# Designing an antibody against a Leptospira guanylyltransferase

The target is a probable molybdenum cofactor guanylyltransferase from Leptospira wolffii, or possibly one domain of it.

Target sequence: MGSRDITRSIAGLILSGGYSSRMGRDKALLPFGKHHTFLSYTYYKLGRLIPSVFVSIRKDQEKTYSGLYPNYRFVSDEENGWEGPLKGILSLHSILKKEGREASVLVMPVDMPYVYSKTLSELILRFQASGKSVFYKTDEGLEPLCGLYDFSLLSSWQEEENRIEFSPKKRLENSTIECLELSTRERARFRNLNFPQDLKTKG

The binder is an antibody Fv, made of the variable domains of a heavy chain (HC) and a light chain (LC).

Starting design: VH: EVQLQESGPSLVKPSQTLSLTCSVTGDSVTNYRRSWIRKFPGNKLEYMGYIELDGEIYYHPSLKSRISITRDTSKNQHYLQLSSVTTEDTATYYCANEMGEYWGEGTLVTVSA VL: DIVLTQSPATLSVTPGDSVSLSCRASQSVFNRLHWYQQKSHESPRLLIKYTTESVSGIPSRFSGSGSGTDFTLSINSVETEDFGMYFCQQDVLGSPTFGGGTKLEIK

Predicted structure:
């Protein structure tokens, strides 16, 4: 394994499509401080770790996001036989594979702005050591929307003839992966935020 | 207009703790990464550490055992503490924001018996 | 730690010359390499961010190039106000470091 260049074999993916809210509020555009949105701060944070960062969006978000973030790289959720968050993840996998890149995907949801860069970099370090997908385990089980999906795992899922399981959590529970424990303080930072008033409780 | 201003002692004795304050005006202390950087005699810069918007802290490994960076949002300030100083800690100390777009004027701190 | 090595340590030039300052990283820093200038009795100021990106208020004679491990700051037609120290700085993995600096001085 090429341990020194592992970050070149990793692409970052920000999930900004609001999977729990379908046509609800656009969490990605909520303010985070004066100078950021949830999206721009997540992009800033992930960009310190990974040279290629993409943003998973719905088609109806393309015009607005391209106008607001002309330098960002977007992945629209095209029909690809997947549902929920796997739609965006496997879309990026397919795009990069067509470009000749065998990239693993570090996934980060837009609504966890308090997850530290160090917490994300530990996913990268463990992937460098094992070559396997890496996820954190909370009291509620694996956190599939903040973790690292290795290229081989995504390839095997893409090649399935009959896709019946669309829960990433259930799929990962049946896969060979590395699990990391979170400290009490880290667990608190995995809280999804919905409105600016939620930011005041983190303080 | 954003302004940063360092304050604190200009002379500290060896083995004491150096404490500096950065006062921020024109912006909230939580809106950017808040960094401490020092320049030694001989024109060498050292990035000492920072605190991020989300509260995440970084310290340079050579300083990790004796450095503390904190902030106070109610006073719109951030702070540097450096314990167990020696004459080798004599430097001009700067506070700066994300990417170093804004710097304080710097404060010379001399560590001398 | 990522070590940034700047060369030359000192560069003596006449105003009007065009110069290049080198910064080499011990491992890839992607495009996350920034350049600072520090004149005597002044605070450092950012000249170039993300290898090539211009900064508001910085003269166009300053430009950056490179990628990965090898980076260059170019000054096209040095002016008398340009003499001073130049530093590169990387910020990958949340662990920023400075290079040792290049002194640009009048010949």
């Amino acid at each position: 394994m090429g341990s020194r260049d592992i970050t070149r074999s990793i692409a970052g993916l920000i999930l900004s499509g609001g999977y729990s809210s379908r046509m609800g509020r656009d969490k990605a555009l909520l303010p985070f401080g004066k100078h950021h949105t949830f999206l721009s701060y997540t992009y800033y944070k992930l960009g310190r770790l990974i040279p290629s960062v993409f943003v998973s969006i719905r088609k109806d978000q393309e015009k607005t996001y391209s106008g607001l973030y002309p330098n960002y790289r977007f992945v629209s959720d095209e029909e690809n036989g997947w549902e929920g968050p796997l739609k965006g993840i496997l879309s990026l996998h397919s795009i990069l594979k067509k470009e000749g890149r065998e990239a693993s995907v570090l996934v980060m949801p837009v609504d966890m702005p308090y997850v530290y860069s160090k917490t994300l970099s530990e996913l990268i370090l463990r992937f460098q050591a094992s070559g396997k997908s890496v996820f954190y385990k909370t009291d509620e089980g694996l956190e599939p929307l903040c973790g690292l999906y290795d290229f081989s795992l995504l390839s095997s899922w893409q090649e399935e003839e009959n896709r019946i399981e669309f829960s990433p959590k259930k799929r990962l529970e049946n896969s060979t992966i590395e699990c990391l424990e979170l400290s009490t303080r880290e667990r608190a930072r995995f809280r999804n935020l919905n409105f600016p008033q939620d930011l005041k409780t983190k303080g | 207009e954003v302004q940063l201003q360092e304050s604190g002692p200009s002379l500290v004795k060896p083995s004491q703790t150096l404490s500096l304050t950065c006062s921020v005006t024109g912006d909230s202390v939580t809106n950017y990464r808040r960094s401490w950087i020092r320049k030694f005699p001989g024109n060498k810069l050292e990035y000492m550490g920072y605190i991020e918007l989300d509260g995440e802290i970084y310290y340079h490994p050579s300083l990790k055992s004796r450095i503390s960076i904190t902030r106070d949002t109610s006073k719109n300030q951030h702070y540097l503490q450096l314990s167990s100083v020696t004459t080798e800690d004599t430097a001009t100390y700067y506070c700066a924001n994300e990417m170093g777009e804004y710097w304080g004027e710097g404060t010379l701190v001399t560590v001398s018996a | 730690d990522i070590v940034l090595t700047q060369s030359p340590a000192t560069l003596s030039v006449t105003p009007g010359d065009s110069v290049s300052l080198s910064c080499r990283a011990s491992q890839s820093v992607f495009n996350r390499l920034h350049w600072y200038q520090q004149k005597s009795h002044e605070s450092p100021r950012l000249l170039i961010k993300y290898t090539t990106e211009s900064v508001s208020g910085i003269p166009s004679r300053f430009s950056g190039s490179g990628s990965g491990t090898d980076f260059t700051l170019s000054i096209n037609s040095v002016e008398t106000e340009d003499f001073g120290m130049y530093f590169c700085q990387q910020d990958v993995l949340g662990s920023p470091t400075f290079g040792g600096g290049t002194k640009l001085e009048i010949k």

The target site centres on a helix bearing Tyr41, Tyr44, Lys45, Arg48 and Leu49. Around it lie the loop from Phe32 to His36, the nonpolar pair Ile50 and Pro51, and a stretch from Pro113 to Ser121. The surface thus mixes aromatic rings, positive charges and hydrophobic patches.

Binder residues always carry HC or LC, and residues without a prefix belong to the target. Numbering is sequential along each chain and follows no antibody scheme. All structures and outcomes here are computed predictions, and real binding may differ.

## 1. HC Asp54→Arg and LC Ser28→Val

This double mutant is predicted to bind far more weakly than the starting design, which is retained. HC Asp54, in CDR-H2, forms a salt bridge with Lys45, hydrogen-bonds to Tyr41 and nestles among Tyr41, Tyr114 and Tyr116. LC Ser28, in CDR-L1, has no stable contact. The mutant cannot be placed reliably on the target. Repulsion between arginine and Lys45 is a plausible cause, though the two mutations are not separated.

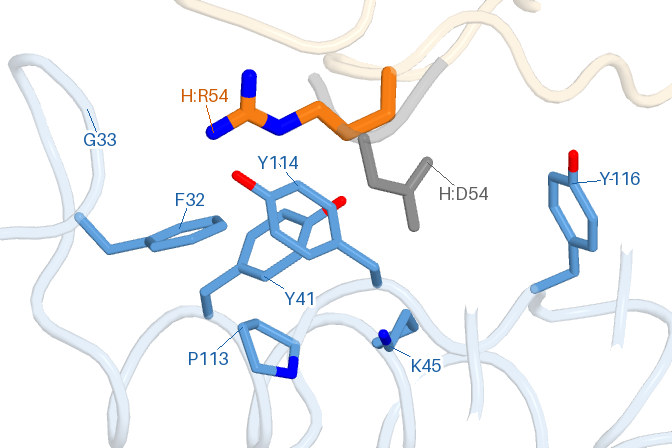
HC Asp54→Arg, with the old side chain in gray, the new one in orange, and target residues including Tyr41, Lys45 and Tyr116 in blue. In every panel, a dashed line is a polar contact in that particular model; the text follows the consensus of the predictions, so the two can differ.

## 2. LC Gly94→Ser

Predicted binding is essentially unchanged, so the mutation is not kept. Glycine at this CDR-L3 position only grazes Arg48, and serine grazes both Arg48 and Ser117. So small a side chain probably buries too little surface to matter.

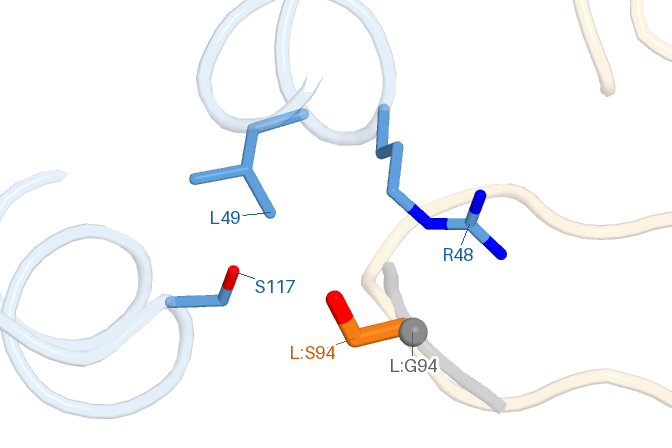
LC Gly94→Ser beside target Arg48, Leu49 and Ser117.

## 3. LC Leu93→Phe

The mutant is predicted to bind more tightly and becomes the best design so far. Both residues at this CDR-L3 position rest against Leu49 and share a main-chain hydrogen bond with Arg48. The broader ring may cover Leu49 more fully, but the unchanged contacts do not explain the gain.

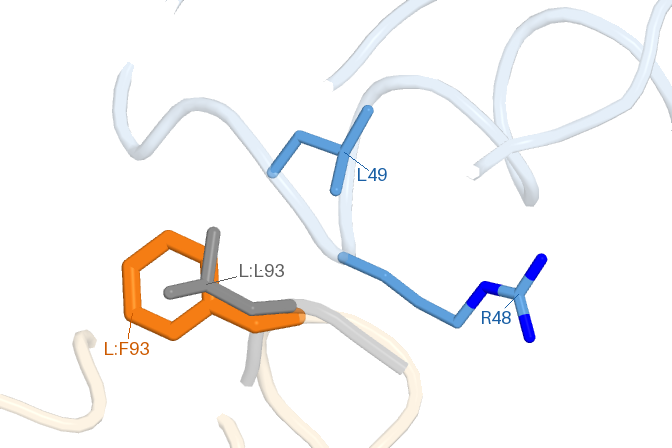
LC Leu93→Phe with target Arg48 and Leu49.

## 4. HC Glu56→Pro and LC Phe93→Trp

Far weaker binding is predicted, and both mutations are dropped. HC Glu56, in CDR-H2, lies against Tyr116 and Ser117 and hydrogen-bonds to the backbone of Ser117 and Lys118. No dependable pose emerges for the mutant. Proline lacks the carboxylate for those bonds and constrains the loop, while tryptophan may be too bulky beside Leu49. Either could be responsible.

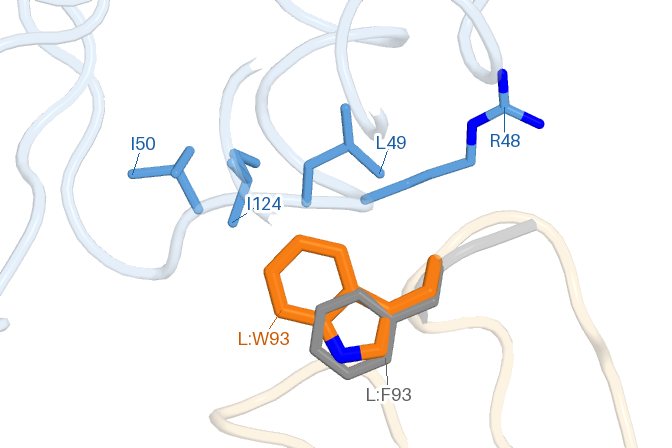
LC Phe93→Trp, laid onto the earlier design's pose, near target Arg48, Leu49, Ile50 and Ile124.

## 5. LC Phe30→Asn

This mutant is predicted to bind much more weakly, so phenylalanine stays. In CDR-L1, its ring covers Leu49, Ile50 and Pro51. Asparagine makes no lasting contact, and HC Glu98 also loses its packing against Tyr44. The likely lesson is that a small polar amide cannot replace a large hydrophobic group on this patch.

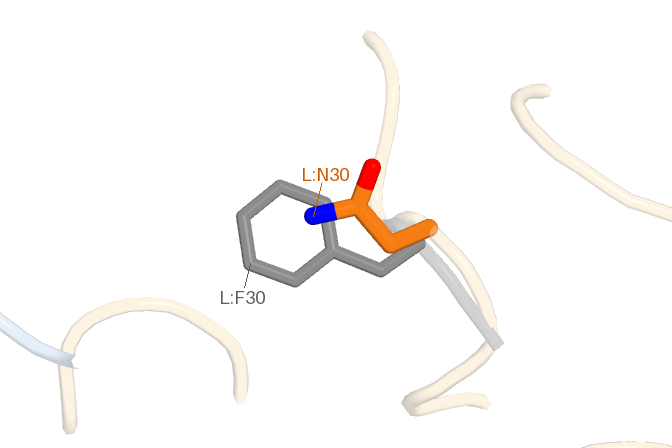
LC Phe30→Asn, with the earlier binder laid onto the mutant's pose.

## 6. LC Gly94→Leu

With leucine here, the design is predicted to bind more tightly, and the mutation is carried forward alongside LC Phe93. Where glycine hardly reaches the target, leucine sits against Ser117 and Lys118. CDR-L3 also engages Arg48 more fully, through a salt bridge from LC Asp91 and hydrogen bonds from the backbones of LC Asp91 and LC Phe93. Leucine seems to fill a gap that serine cannot, perhaps settling the whole loop.

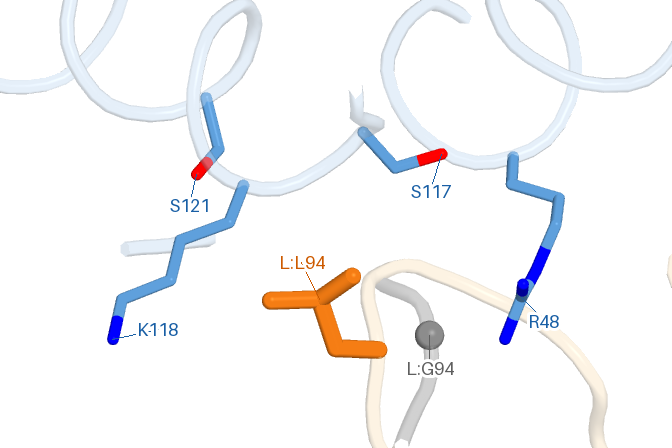
LC Gly94→Leu among target Arg48, Ser117, Lys118 and Ser121.

## 7. HC Arg33→His

Predicted binding weakens sharply, and arginine is retained. This CDR-H1 arginine hydrogen-bonds to Tyr44 but lies near Arg48, another positive charge. Histidine keeps the bond and removes the apparent repulsion.

Elsewhere, Arg48 loses its salt bridge with LC Asp91 and a hydrogen bond with LC Phe93, and HC Asp54 leaves Tyr116. New contacts link HC Asp54 to Arg189 and LC Leu94 to Leu49. Arginine may help organize the wider interface, although no single lost contact clearly explains so large a drop.

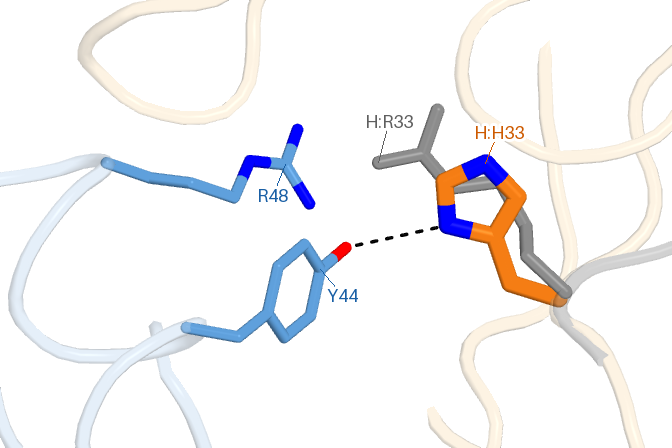
HC Arg33→His next to target Tyr44 and Arg48.

## 8. HC Asp27→Pro

The mutant is predicted to bind more weakly and is set aside. In the best design so far, HC Asp27 in CDR-H1 hydrogen-bonds to His35, whereas proline has no stable partner. HC Asn31 also loses its bond to the Lys34 backbone, HC Tyr32 leaves His35, and the LC Asp91 salt bridge breaks. The neighbouring losses suggest that proline, which restricts backbone angles, reshapes CDR-H1.

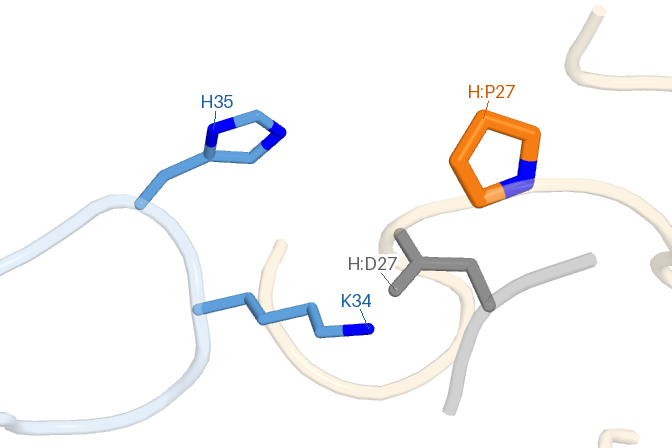
HC Asp27→Pro near target Lys34 and His35.

## 9. HC Tyr58→Gln and HC Glu98→Gly

Together these mutations give tighter predicted binding, and both join the best design so far. In CDR-H2, glutamine brushes Lys118 where tyrosine has no consistent contact. In CDR-H3, glycine gives up the glutamate's packing against Tyr44. Meanwhile LC Arg32 recovers a hydrogen bond to the Gly47 backbone that is also present in the starting design. Smaller side chains may let the Fv seat better, but neither mutation can be credited alone.

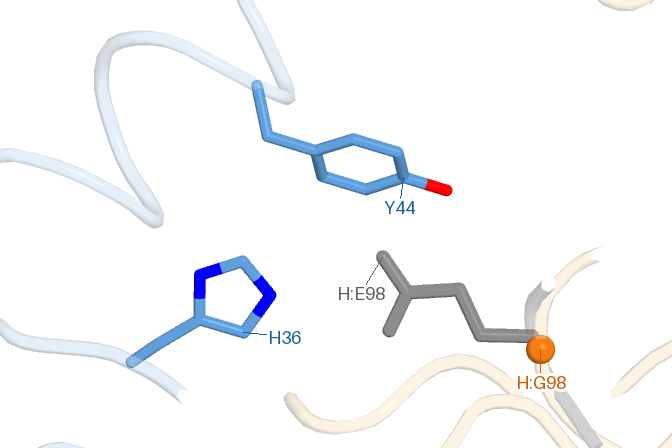
HC Glu98→Gly with target His36 and Tyr44.

## 10. HC Glu56→Leu

This mutant is predicted to bind far more weakly, and glutamate stays. Its position on the target is too uncertain to assign contacts. Leucine could in principle lie against Tyr116, but its side chain cannot accept hydrogen bonds from the backbone of Ser117 and Lys118. Those residues begin a helix, where exposed amide groups often favor a carboxylate. Losing the same bonds could also account for mutant 4.

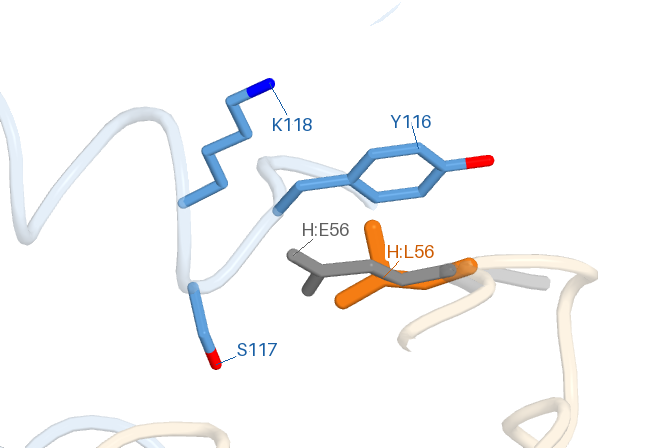
HC Glu56→Leu, laid onto the earlier design's pose, beside target Tyr116, Ser117 and Lys118.

## 11. LC Val92→His and LC Leu94→Met

The pair weakens predicted binding and is not kept. In CDR-L3, valine skims Arg48, and histidine skims both Arg48 and Leu49. Methionine keeps leucine's contact with Lys118 but loses Ser117, while LC Phe93 picks up Ser121. Branched leucine may fit here better than flexible methionine, though histidine could also carry the cost.

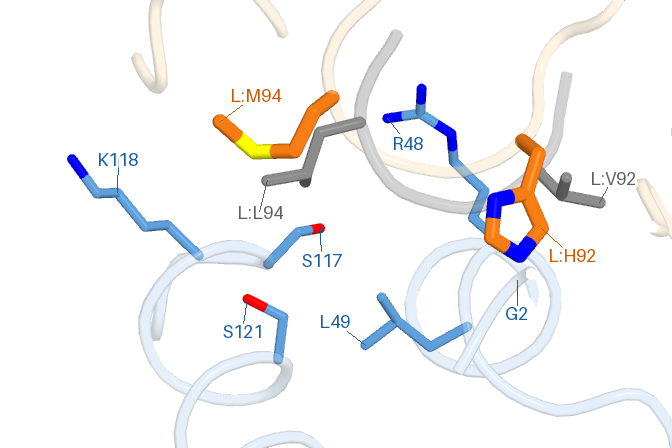
LC Leu94→Met and LC Val92→His, with target residues including Arg48, Leu49, Ser117 and Lys118.

## 12. HC Tyr50→Pro and LC Tyr50→Arg

This double mutant is predicted to bind more weakly, so both tyrosines remain. HC Tyr50, in CDR-H2, hydrogen-bonds to Arg48, and LC Tyr50, in CDR-L2, lightly touches Tyr44. Neither replacement holds a contact. HC Gln58 gains a bond to Arg48, but LC Arg32 lets go of Gly47 and the LC Asp91 salt bridge disappears. Proline may strain the backbone, or the added positive charge may suit this basic site poorly.

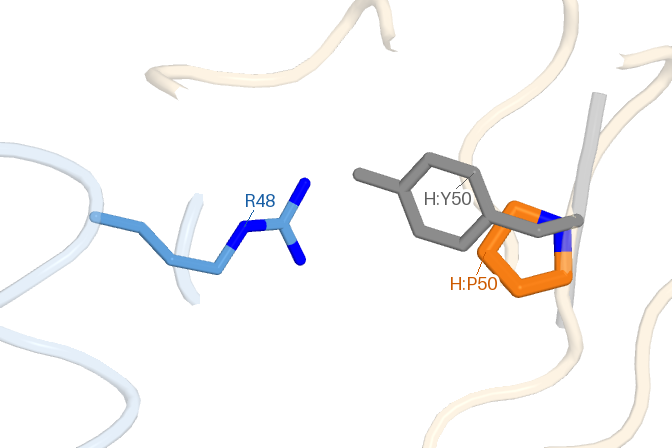
HC Tyr50→Pro and target Arg48.

## 13. HC Asn31→Leu and LC Arg32→Tyr

Predicted binding stays about level, and neither mutation is adopted. In CDR-H1, leucine keeps a hydrogen bond to Lys34 through its main chain and lies against Gly33 and Lys34, where asparagine covers Lys34 and His35. In CDR-L1, tyrosine retains the packing against Gly47 and Arg48, adds Tyr44, and moves the hydrogen bond from the backbone of Gly47 to that of Tyr44.

HC Asp27 gains a salt bridge with Lys34 as HC Glu52 loses one with Arg48. Gains and losses may simply cancel.

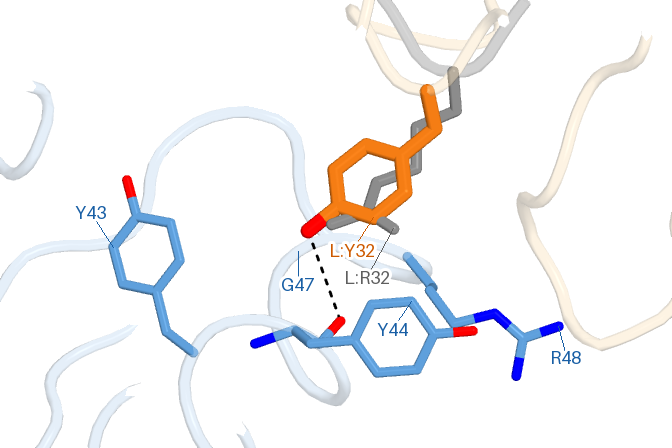
LC Arg32→Tyr alongside target Tyr43, Tyr44, Gly47 and Arg48.

## 14. HC Tyr50→Leu

The mutant is predicted to bind about as tightly as the best design so far, which stays in place. Leucine loses tyrosine's hydrogen bond to Arg48, and HC Gln58 forms one instead, possibly compensating. The bond from LC Arg32 to Gly47 and the LC Asp91 salt bridge also go. Mutant 12 shares these losses, so its weaker predicted binding probably reflects some other effect of its proline or arginine.

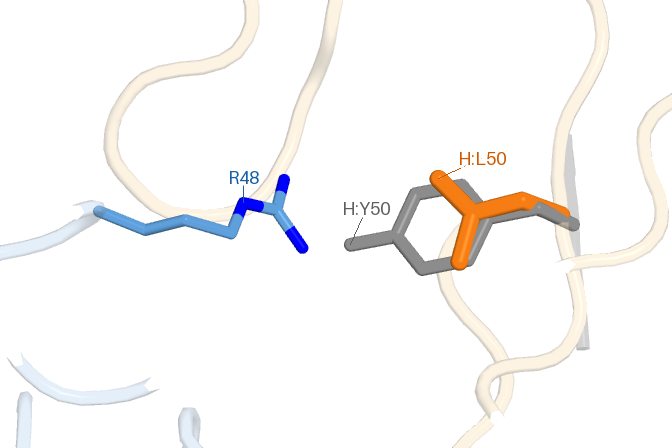
HC Tyr50→Leu and target Arg48.

## 15. HC Leu53→Tyr and LC Phe30→Glu

Much weaker binding is predicted, and both mutations are discarded. In CDR-H2, tyrosine keeps leucine's contacts with Phe32 and Tyr41, and also touches Gly33 and hydrogen-bonds to its backbone. In CDR-L1, glutamate abandons Leu49 and Ile50, lying against Pro51 and Ser52 and pairing with Arg101.

The binder shifts on the target, and HC Asp54 loses its packing against Tyr41 and Tyr116. Given mutant 5, removal of LC Phe30 is the likelier cause, though the tyrosine is never tested alone.

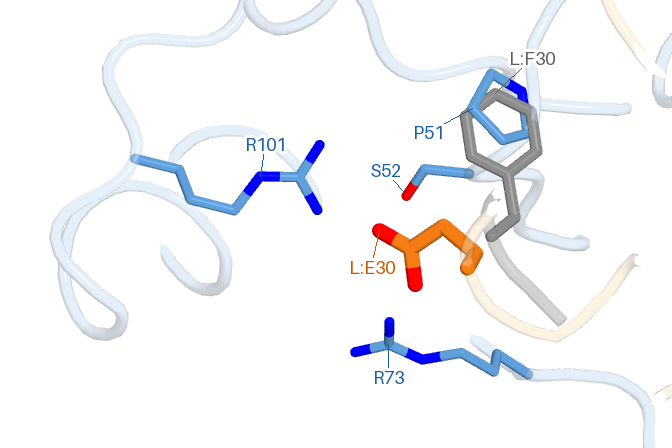
LC Phe30→Glu, with the earlier binder laid onto the new pose, near target Pro51, Ser52, Arg73 and Arg101.

## 16. HC Asp54→Phe

With this mutation the design is predicted to bind far more weakly, so aspartate is kept. No trustworthy pose is found. Although tyrosines surround the position, phenylalanine cannot pair with Lys45 and may be too large for the space. Together with mutant 1, this suggests that the pocket prefers a small acidic residue.

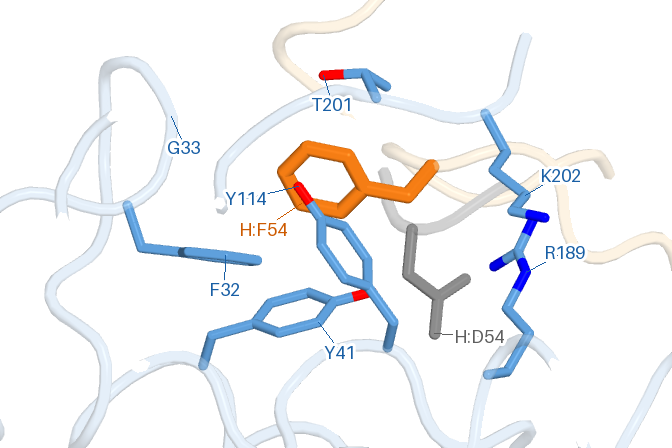
HC Asp54→Phe, with target residues including Phe32, Tyr41, Tyr114 and Arg189.

## The final design and what the target favors

The best design overall is mutant 9, which carries HC Tyr58→Gln, HC Glu98→Gly, LC Leu93→Phe and LC Gly94→Leu. It is predicted to bind far more tightly than the starting design, and its interface is modelled with confidence.

Final design: VH: EVQLQESGPSLVKPSQTLSLTCSVTGDSVTNYRRSWIRKFPGNKLEYMGYIELDGEIQYHPSLKSRISITRDTSKNQHYLQLSSVTTEDTATYYCANGMGEYWGEGTLVTVSA VL: DIVLTQSPATLSVTPGDSVSLSCRASQSVFNRLHWYQQKSHESPRLLIKYTTESVSGIPSRFSGSGSGTDFTLSINSVETEDFGMYFCQQDVFLSPTFGGGTKLEIK

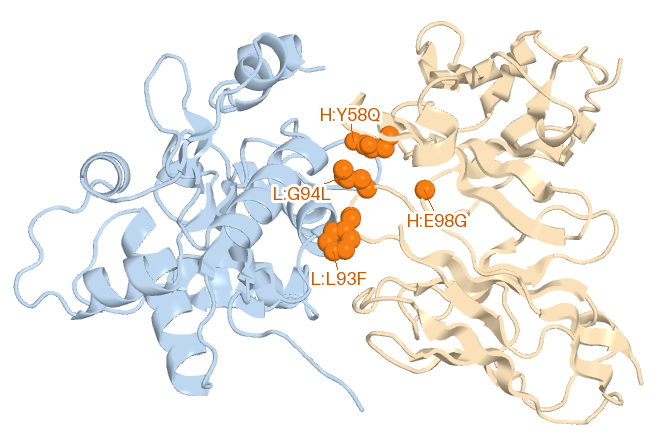
The whole final complex, with the target in pale blue, the binder in pale orange and side chains that differ from the start as orange spheres.

The predictions favor two acidic anchors in CDR-H2: compact HC Asp54 beside Lys45 and its surrounding tyrosines, and HC Glu56 at the backbone of Ser117 and Lys118. From the light chain they favor hydrophobic cover, with LC Phe30 over Leu49, Ile50 and Pro51, LC Phe93 on Leu49, and LC Leu94 against Ser117 and Lys118.

Between these regions, Tyr44 and Arg48 meet a polar network that includes HC Arg33, HC Tyr50, HC Glu52 and LC Asp91. Individual bonds to Arg48 appear exchangeable, but HC Arg33 is strongly preferred to histidine despite the nearby positive charge. HC Gln58 and HC Gly98 are favored as a pair.

The predictions argue against bulky, basic or nonpolar replacements for the acidic anchors, polar residues in place of LC Phe30, and proline in place of HC Asp27. New contacts at the rim seem unlikely to repay the loss of an anchor.